Side-chain changes in a minibinder designed against FliJ

The target was the flagellar FliJ protein from Exiguobacterium.

Target sequence: MKTIYERIIPLAEAEKDRVSKHTAEKKKQYEVEVEKLYHLLVRYEAFLKAQNETGTVELLASQYRERARDVVKQQIERQQLYVTQAKNQYERAQIDLKEALIEEKKFTRLQSNQLEENRRTLALVEQNQMDELALLQFGRRRTT

Starting binder sequence: MSDILERVQIRIIELLERLIEILQEAVSNDSDSEDQKFMSEQLKSGESFFEDDEKQEEEEEEEDD

Backbone model:
């Protein structure tokens, strides 16, 4: 009564579960990197607005603000690379998950087909047994 | 609704558009002009992230139904 699929399906389910968890982890990592980018842009905006509010500008203060602005801009550029990396990792995980789902469904479908074929075979055997019983003793001899 | 990425990406695009506008209003300054180009590149990059046309149902399913 066992099929060869009974041993394979739990392995395919375990792999699908592992990849699904990995994909969720990668999505969360991508969200974190995107949020970091947003906060850096907010910092840049705040710096730009504060710069516009300054009245008299000293030379040293001006040089310090230019370097600080360059630092934030460099941080944004670097963070964009991290966002791209996290997006790529998430997209790879999504592909792996799709493949694991297809593999799991393939074996589940194969098992379901085998069980249905087994059910049809049993139904035919039962029909033949009922026909044989009807010819020998079933119902006809129990009359009145 | 539950899509944190989409909401943050929209905020990023809106912020980049604001930054580009602010830098555009500044009188031509080499530093502001370079920053405007940089922010415009970031806007194009963010729109690529927002355009993400992935198959949602497979990635957001909880394992099975």
């Amino acid at each position: 009564m066992k099929t060869i699929y009974e041993r394979i399906i739990p392995l395919a389910e375990a792999e699908k579960d592992r990849v699904s968890k990995h994909t969720a982890e990668k999505k969360k990592q991508y969200e974190v990197e995107v949020e970091k980018l947003y906060h850096l842009l907010v910092r840049y905006e705040a710096f730009l607005k504060a710069q516009n509010e300054t009245g008299t500008v000293e030379l040293l203060a001006s040089q310090y603000r230019e370097r600080a602005r360059d630092v934030v801009k460099q941080q944004i550029e670097r963070q964009q690379l991290y966002v791209t990396q996290a997006k790529n990792q998430y997209e790879r995980a999504q592909i792996d998950l799709k493949e694991a789902l297809i593999e799991e469904k393939k074996f589940t479908r194969l098992q379901s087909n085998q069980l249905e074929e087994n059910r049809r075979t049993l139904a035919l055997v039962e029909q033949n047994q009922m026909d044989e019983l009807a010819l020998l003793q079933f119902g006809r001899r129990r009359t009145t | 609704m539950s899509d944190i990425l989409e909401r943050v990406q929209i905020r990023i695009i809106e912020l980049l558009e604001r930054l580009i506008e602010i830098l555009q209003e500044a009188v031509s300054n080499d530093s502001d002009s370079e920053d405007q180009k940089f922010m415009s590149e970031q806007l194009k990059s963010g729109e690529s992230f927002f355009e993400d046309d992935e198959k949602q149902e497979e990635e957001e399913e909880e394992e099975d139904d």

Every structure and binding outcome described here was computed rather than measured.

The first round tested F49H+E63W, both in the binder's second helix. F49 lay against the target's V83, T84 and K87, while E63 had no lasting contact. The pair left predicted affinity essentially unchanged, and the starting design remained the running best. H49 rested on K87 and made a backbone hydrogen bond with it, perhaps offsetting the loss of V83 and T84. W63 found no partner.

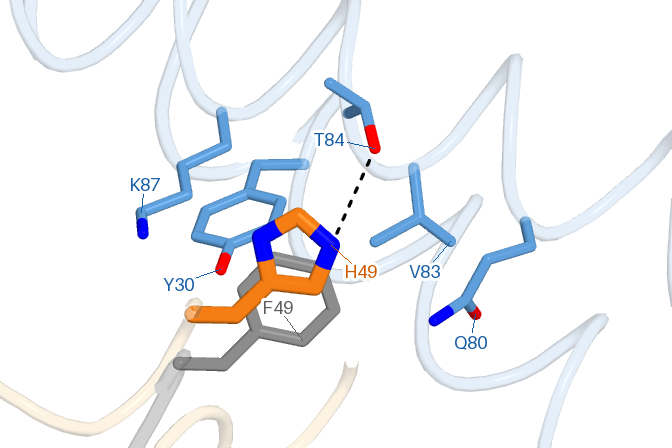
F49H with the target's V83, T84 and K87, showing the old side chain in gray, the new one in orange and target residues in blue. These views use one predicted model apiece and draw its polar contacts as dashes; the discussion ignores those that don't recur across predictions.

Round 2 combined M39K+E63D in the same helix. M39 sat against the target's L41 and Y44, and E63 was free of steady contacts. The predicted effect on binding was unfavorable, and the pair was dropped. The variant could not be placed reliably on the target. A charged lysine on a hydrophobic patch is the likelier cause, although the changes were not separated.

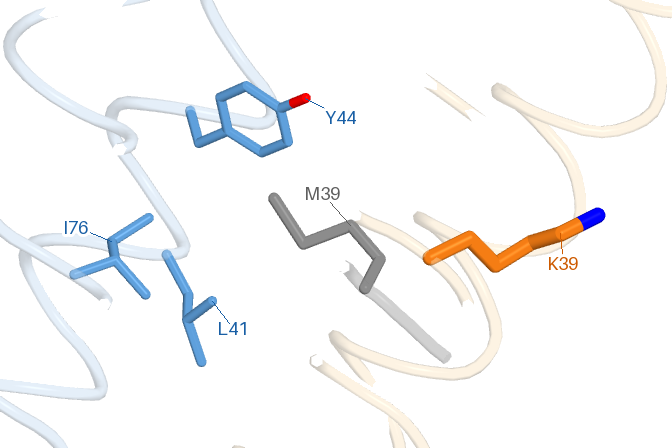
M39K with the target's L41, Y44 and I76.

Round 3 introduced S48I in the second helix, where serine only grazed the target's K87. Modelled binding was largely unaffected, and the change was not kept. Isoleucine also just brushed K87, so its bulk apparently added little. Elsewhere, the binder's S45 lost a hydrogen bond to the target's Q80, and the binder's D35 approached the target's like-charged D70.

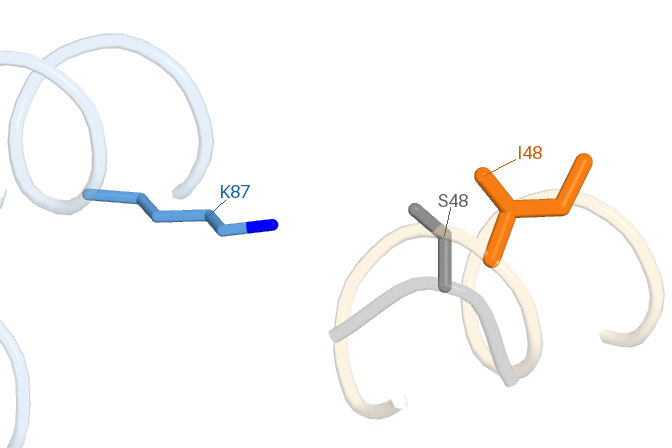
S48I with the target's K87.

Round 4 made E60N, late in the second helix, where glutamate had no persistent partner. In the modelled complex the change was about neutral for affinity, and it was set aside. Asparagine likewise stayed clear of the target, which suggests that this charge mattered little.

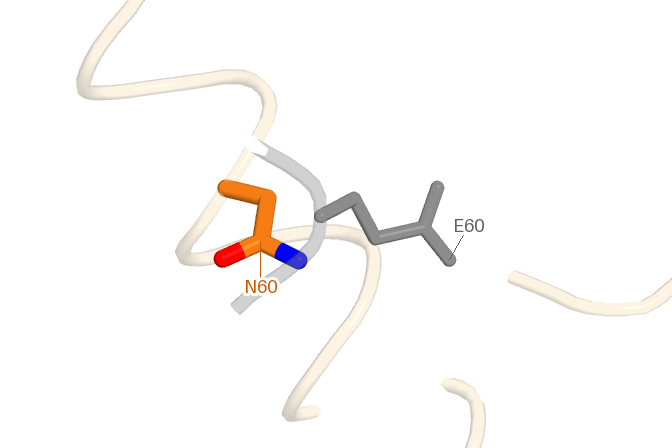
E60N, with the old binder overlaid on the new pose and no target residue near enough to draw.

Round 5 tested R18Q+E34D. R18, in the first helix, formed a salt bridge with the target's E45, and E34, in the second, skimmed the target's K73. The predicted strength of binding held, and the running best stood. Q18 kept only a faint contact with E45, D34 still skimmed K73, and the binder's D35 again neared the target's D70. The salt bridge seemed dispensable, as solvent-exposed ion pairs often are.

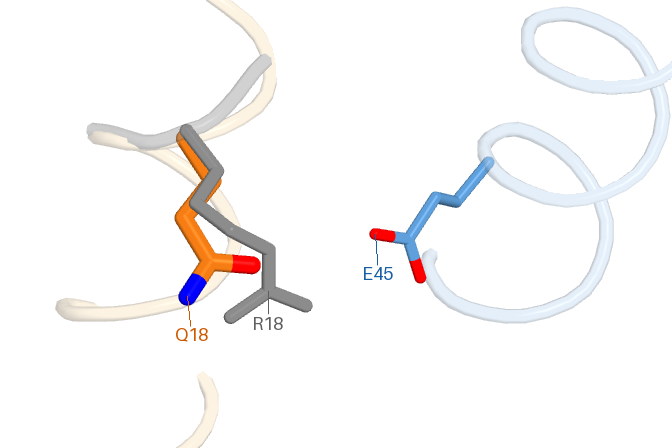
R18Q with the target's E45.

Round 6 made R11F in the first helix, where arginine lay along the target's Y38. The variant was predicted to perform on par with the running best and was not adopted. Phenylalanine covered the same tyrosine, so a ring and arginine's long, flat-ended side chain probably offered comparable surfaces.

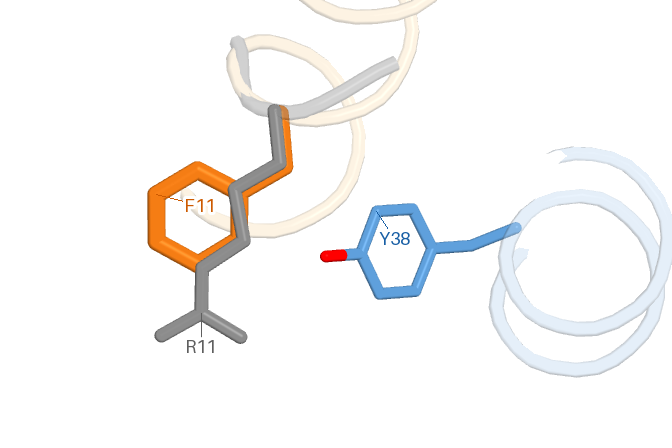
R11F with the target's Y38.

Round 7 introduced Q42E in the second helix, where glutamine rested on the target's I76. This raised predicted affinity, and the variant became the running best. E42 lay against the target's Q80 instead. The binder's D3 gained a salt bridge with the target's K27, while also nearing the target's like-charged E31. A small adjustment of the whole binder may have helped, but the local contacts do not explain the gain.

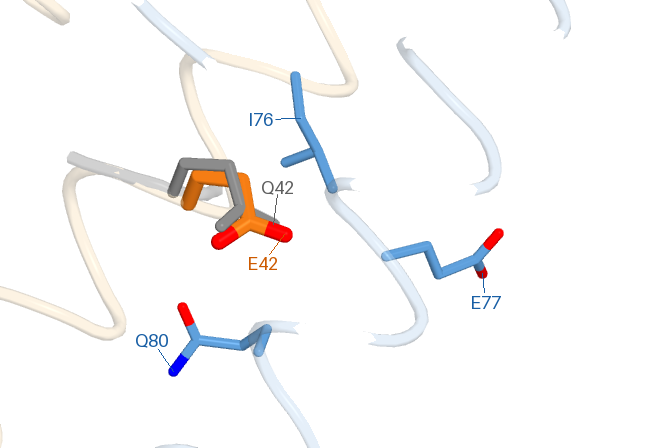
Q42E with the target's I76, E77 and Q80.

Round 8 paired L5Q+F49Y. L5, near the start of the first helix, nestled against the target's Y30, E31 and V34. F49, in the second, now only brushed the target's Y30, V83 and K87. The computed effect on binding was strongly unfavorable, and both changes were discarded. No dependable pose emerged. Since histidine had been tolerated at 49, the polar glutamine was the stronger suspect, plausibly because it removed a hydrophobic anchor.

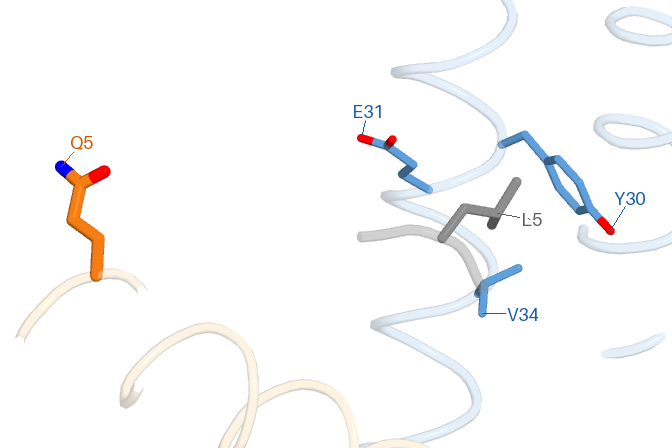
L5Q with the target's Y30, E31 and V34, the variant overlaid on the earlier design's pose.

Round 9 tested I12L+D32R. I12, in the first helix, fitted among the target's V34, L37, Y38 and L41, and D32, in the connecting loop, formed a salt bridge with the target's R69. Predicted binding suffered, so the running best was retained. L12 no longer reached V34, and R32 put a positive charge beside R69. The binder's L5 and L15 also lost the target's V34 and E45 respectively, though its L19 gained the target's L41. Looser packing, repulsion or both could have been responsible.

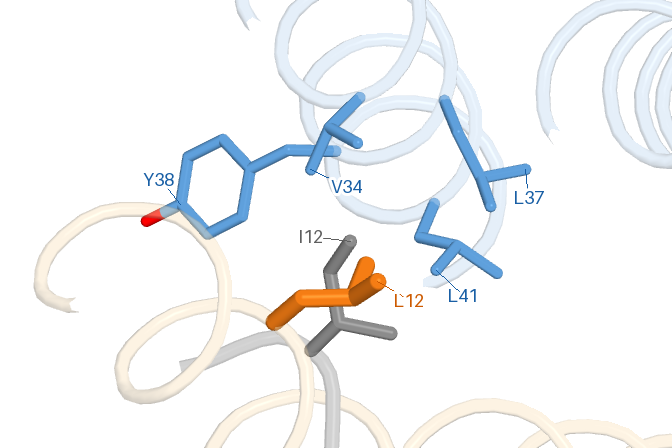
I12L with the target's V34, L37, Y38 and L41.

Round 10 made I4R+L19I in the first helix. I4 had only glancing contact with the target's E31 and E35, while L19 lay on the target's Y44 and E45. In the modelled complex the pair enhanced affinity, and it was carried forward. R4 formed a salt bridge with E35, and I19 kept the leucine's partners. The binder's I22 gained the target's K49, while its S31 lost a hydrogen bond to the target's E66. Arginine plausibly suited the acidic surroundings, but the branched isoleucine may also have improved the fit.

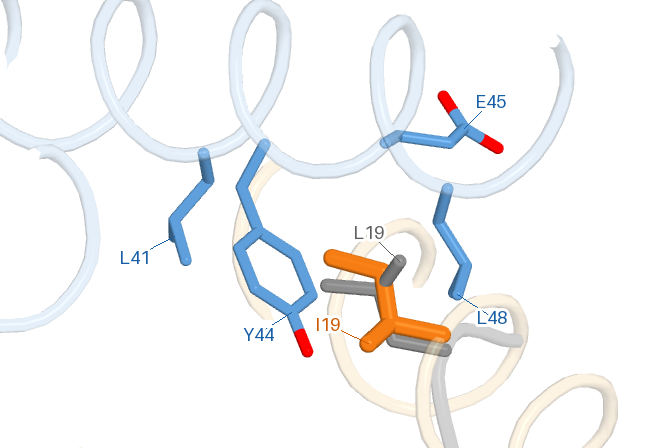
L19I with the target's L41, Y44, E45 and L48.

Round 11 combined F38K+G46F in the second helix. F38 rested on the target's K73, I76 and E77, and G46 had no steady contact. The predicted strength of binding grew, and the variant became the running best. The binder shifted on the target. K38 formed salt bridges with the target's E66 and D70, despite lying near its positive R69, while F46 settled against the target's L41, Y44, K73 and I76.

In this new pose the binder's E42 gained a hydrogen bond to the target's Y44 and a salt bridge with R69, and I19 reached L41. The binder's D32 lost its bridge to R69, and its D35 left Y44. The ring probably filled hydrophobic space that glycine had left empty while lysine matched the nearby acids, but neither change can be credited alone.

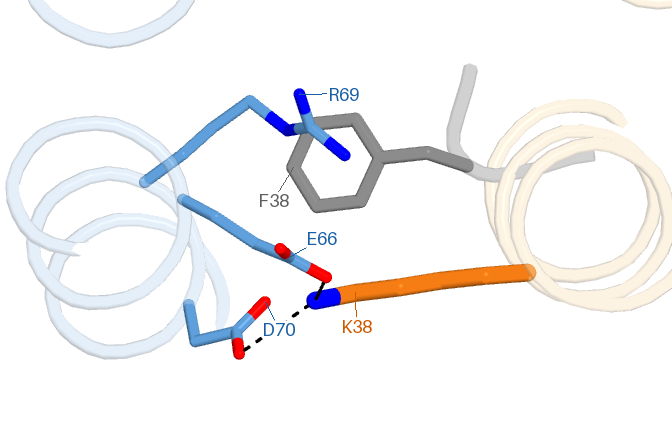
F38K with the target's E66, R69 and D70, the old binder overlaid on the new pose.

Round 12 introduced L16F in the first helix, where leucine touched the target's L41. The variant was predicted to bind less well than the running best and was rejected. F16 still met L41, and the binder's I19 gained the target's L48. The contacts show no clear cause, though the larger ring may have fitted awkwardly.

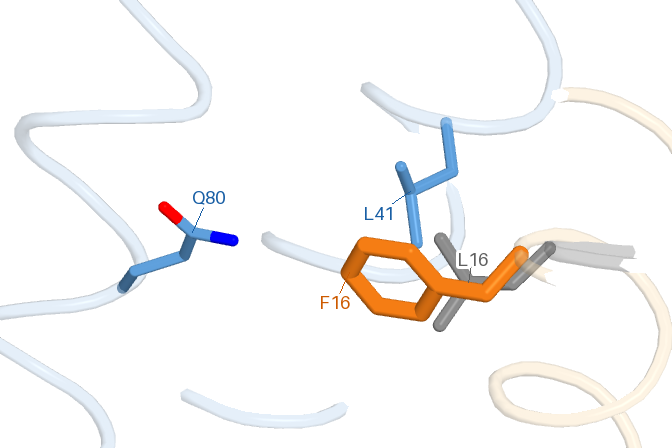
L16F with the target's L41 and Q80.

Round 13 tested R11K+D35N. R11, in the first helix, lay on the target's Y38, and D35, in the second, sat near the target's like-charged E66. The pair lowered predicted affinity sharply and was not kept. The variant had no reliable pose. Lysine lacks the flat group shared by arginine and the tolerated phenylalanine, so it may have covered Y38 poorly. Alternatively, D35 may have helped stabilize the start of its helix. The earlier contacts do not account for so large a loss.

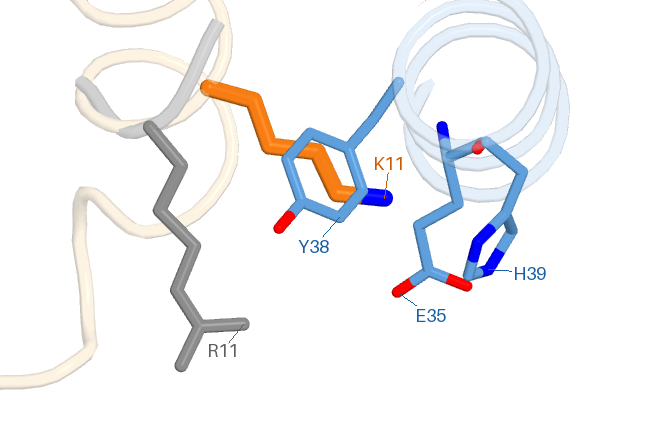
R11K with the target's E35, Y38 and H39, the variant overlaid on the earlier design's pose.

Round 14 paired L15I+E57K. L15, in the first helix, met the target's Y38, L41, V42 and E45, whereas E57, in the second, had no regular partner. The computed effect on binding was negligible, and the running best stayed. I15 preserved the same contacts and K57 made none that lasted, suggesting that either aliphatic shape could serve at 15.

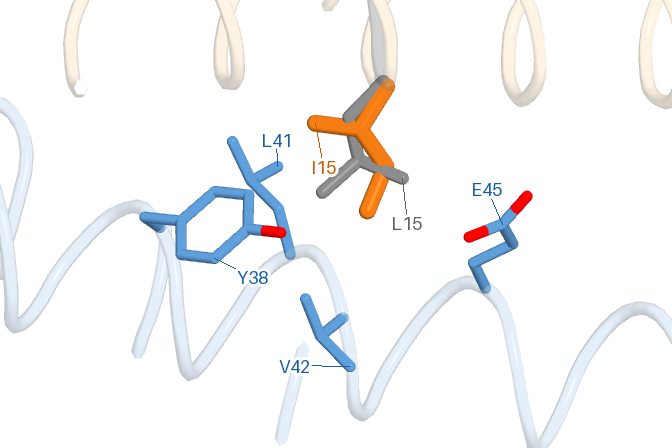
L15I with the target's Y38, L41, V42 and E45.

Round 15 made Q9Y in the first helix, where glutamine was hydrogen bonded to the target's Y30. Modelled binding was little affected, and glutamine was retained. Tyrosine kept a hydrogen bond to Y30 and added packing against the target's Y30 and V34. Why the extra contact brought no clear benefit was not evident.

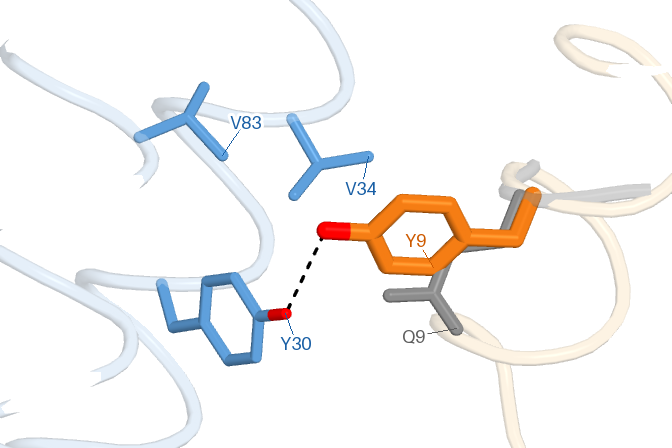
Q9Y with the target's Y30, V34 and V83.

Round 16 tested R4H+I12K in the first helix. R4 formed a salt bridge with the target's E35, and I12 sat among the target's V34, L37, Y38 and L41. The pair greatly reduced predicted affinity and was discarded. No trustworthy placement was found. Burying a lysine in that hydrophobic cluster was probably costly, and the mostly neutral histidine would also be a poorer partner for E35.

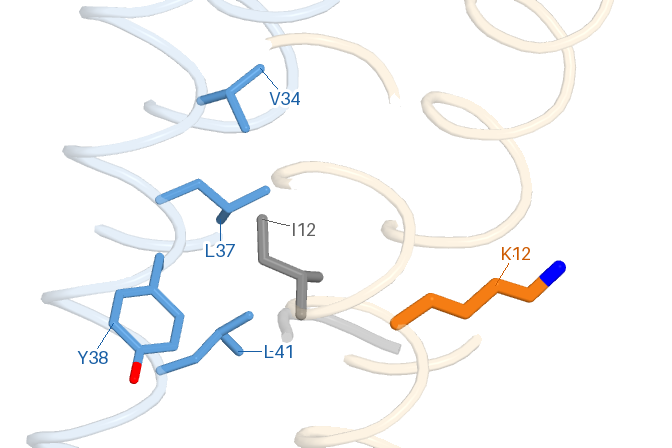
I12K with the target's V34, L37, Y38 and L41, the variant overlaid on the earlier design's pose.

Round 17 introduced S45F in the second helix, where serine by then made a hydrogen bond to the target's K73. The predicted strength of binding increased, and this became the running best. F45 lay against the target's K73, I76 and E77, the surface that the binder's F38 had once covered. The binder's E42 also came to rest on K73 as its F46 released it. Covering I76 and the nonpolar stems of the charged residues probably outweighed the lost hydrogen bond.

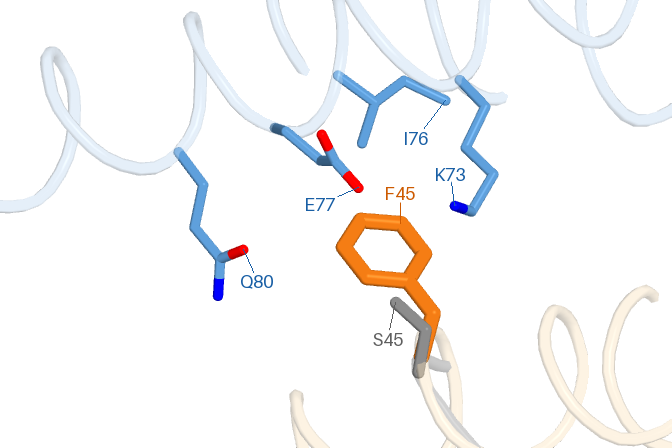
S45F with the target's K73, I76, E77 and Q80.

Round 18 combined A26M+Q56D. A26, late in the first helix, lightly touched the target's N52, and Q56, in the second, had no stable contact. The variant was predicted to bind about as well as the running best and was not adopted. M26 reached the target's L48, while D56 remained unpartnered. The added contact was perhaps too peripheral to matter.

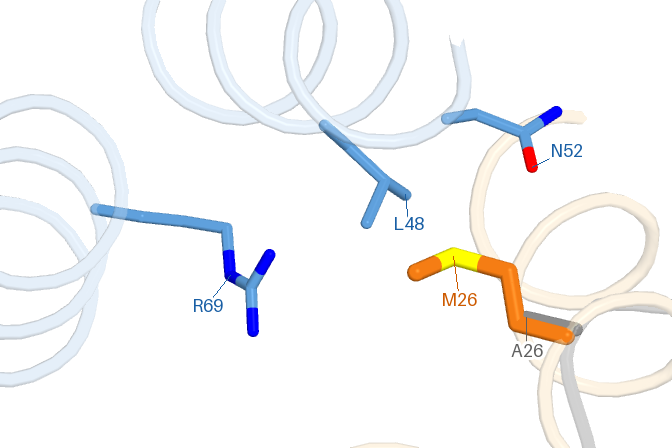
A26M with the target's L48, N52 and R69.

The best design overall was that of round 17, carrying I4R+L19I+F38K+Q42E+S45F+G46F. It was predicted to bind far better than the starting design, with a confidently modelled interface.

Final binder sequence: MSDRLERVQIRIIELLERIIEILQEAVSNDSDSEDQKKMSEELKFFESFFEDDEKQEEEEEEEDD

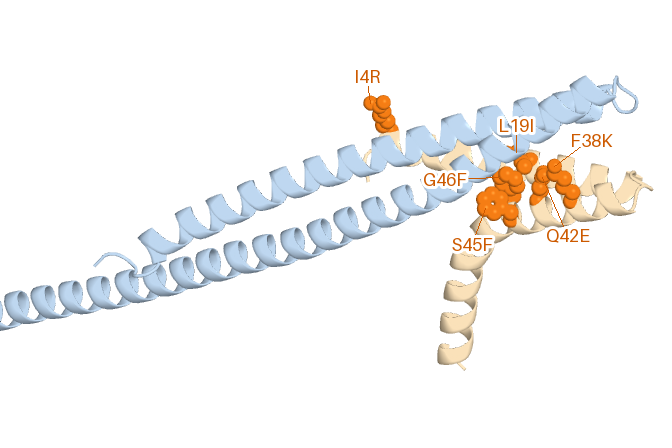
The whole final complex, with the target in pale blue, the binder in pale orange and side chains that differ from the start as orange spheres.

The predictions favored a binder whose first helix laid nonpolar side chains along the target's helical face from Y30 to L48. L5, V8, I12, L15, L16, I19, I22 and L23 carried this contact, with isoleucine also acceptable at 15 and either arginine or phenylalanine at 11, over the target's Y38. In the second helix they favored phenylalanine at 45, over the target's K73, I76 and E77, and at 46, over its L41, Y44 and I76. Around this core, the favored designs matched charges, with the binder's R4 facing the target's E35, K38 facing E66 and D70, and E42 facing R69.

The predictions argued against polar or charged residues at binder positions 5 and 12, lysine at 39 in the starting pose, and the combinations I12L+D32R and R11K+D35N, although all of this evidence came from paired changes. Phenylalanine at 16 was disfavored on its own. Changes at peripheral positions such as 26 and 48, or in the binder's acidic tail, offered no clear predicted gain.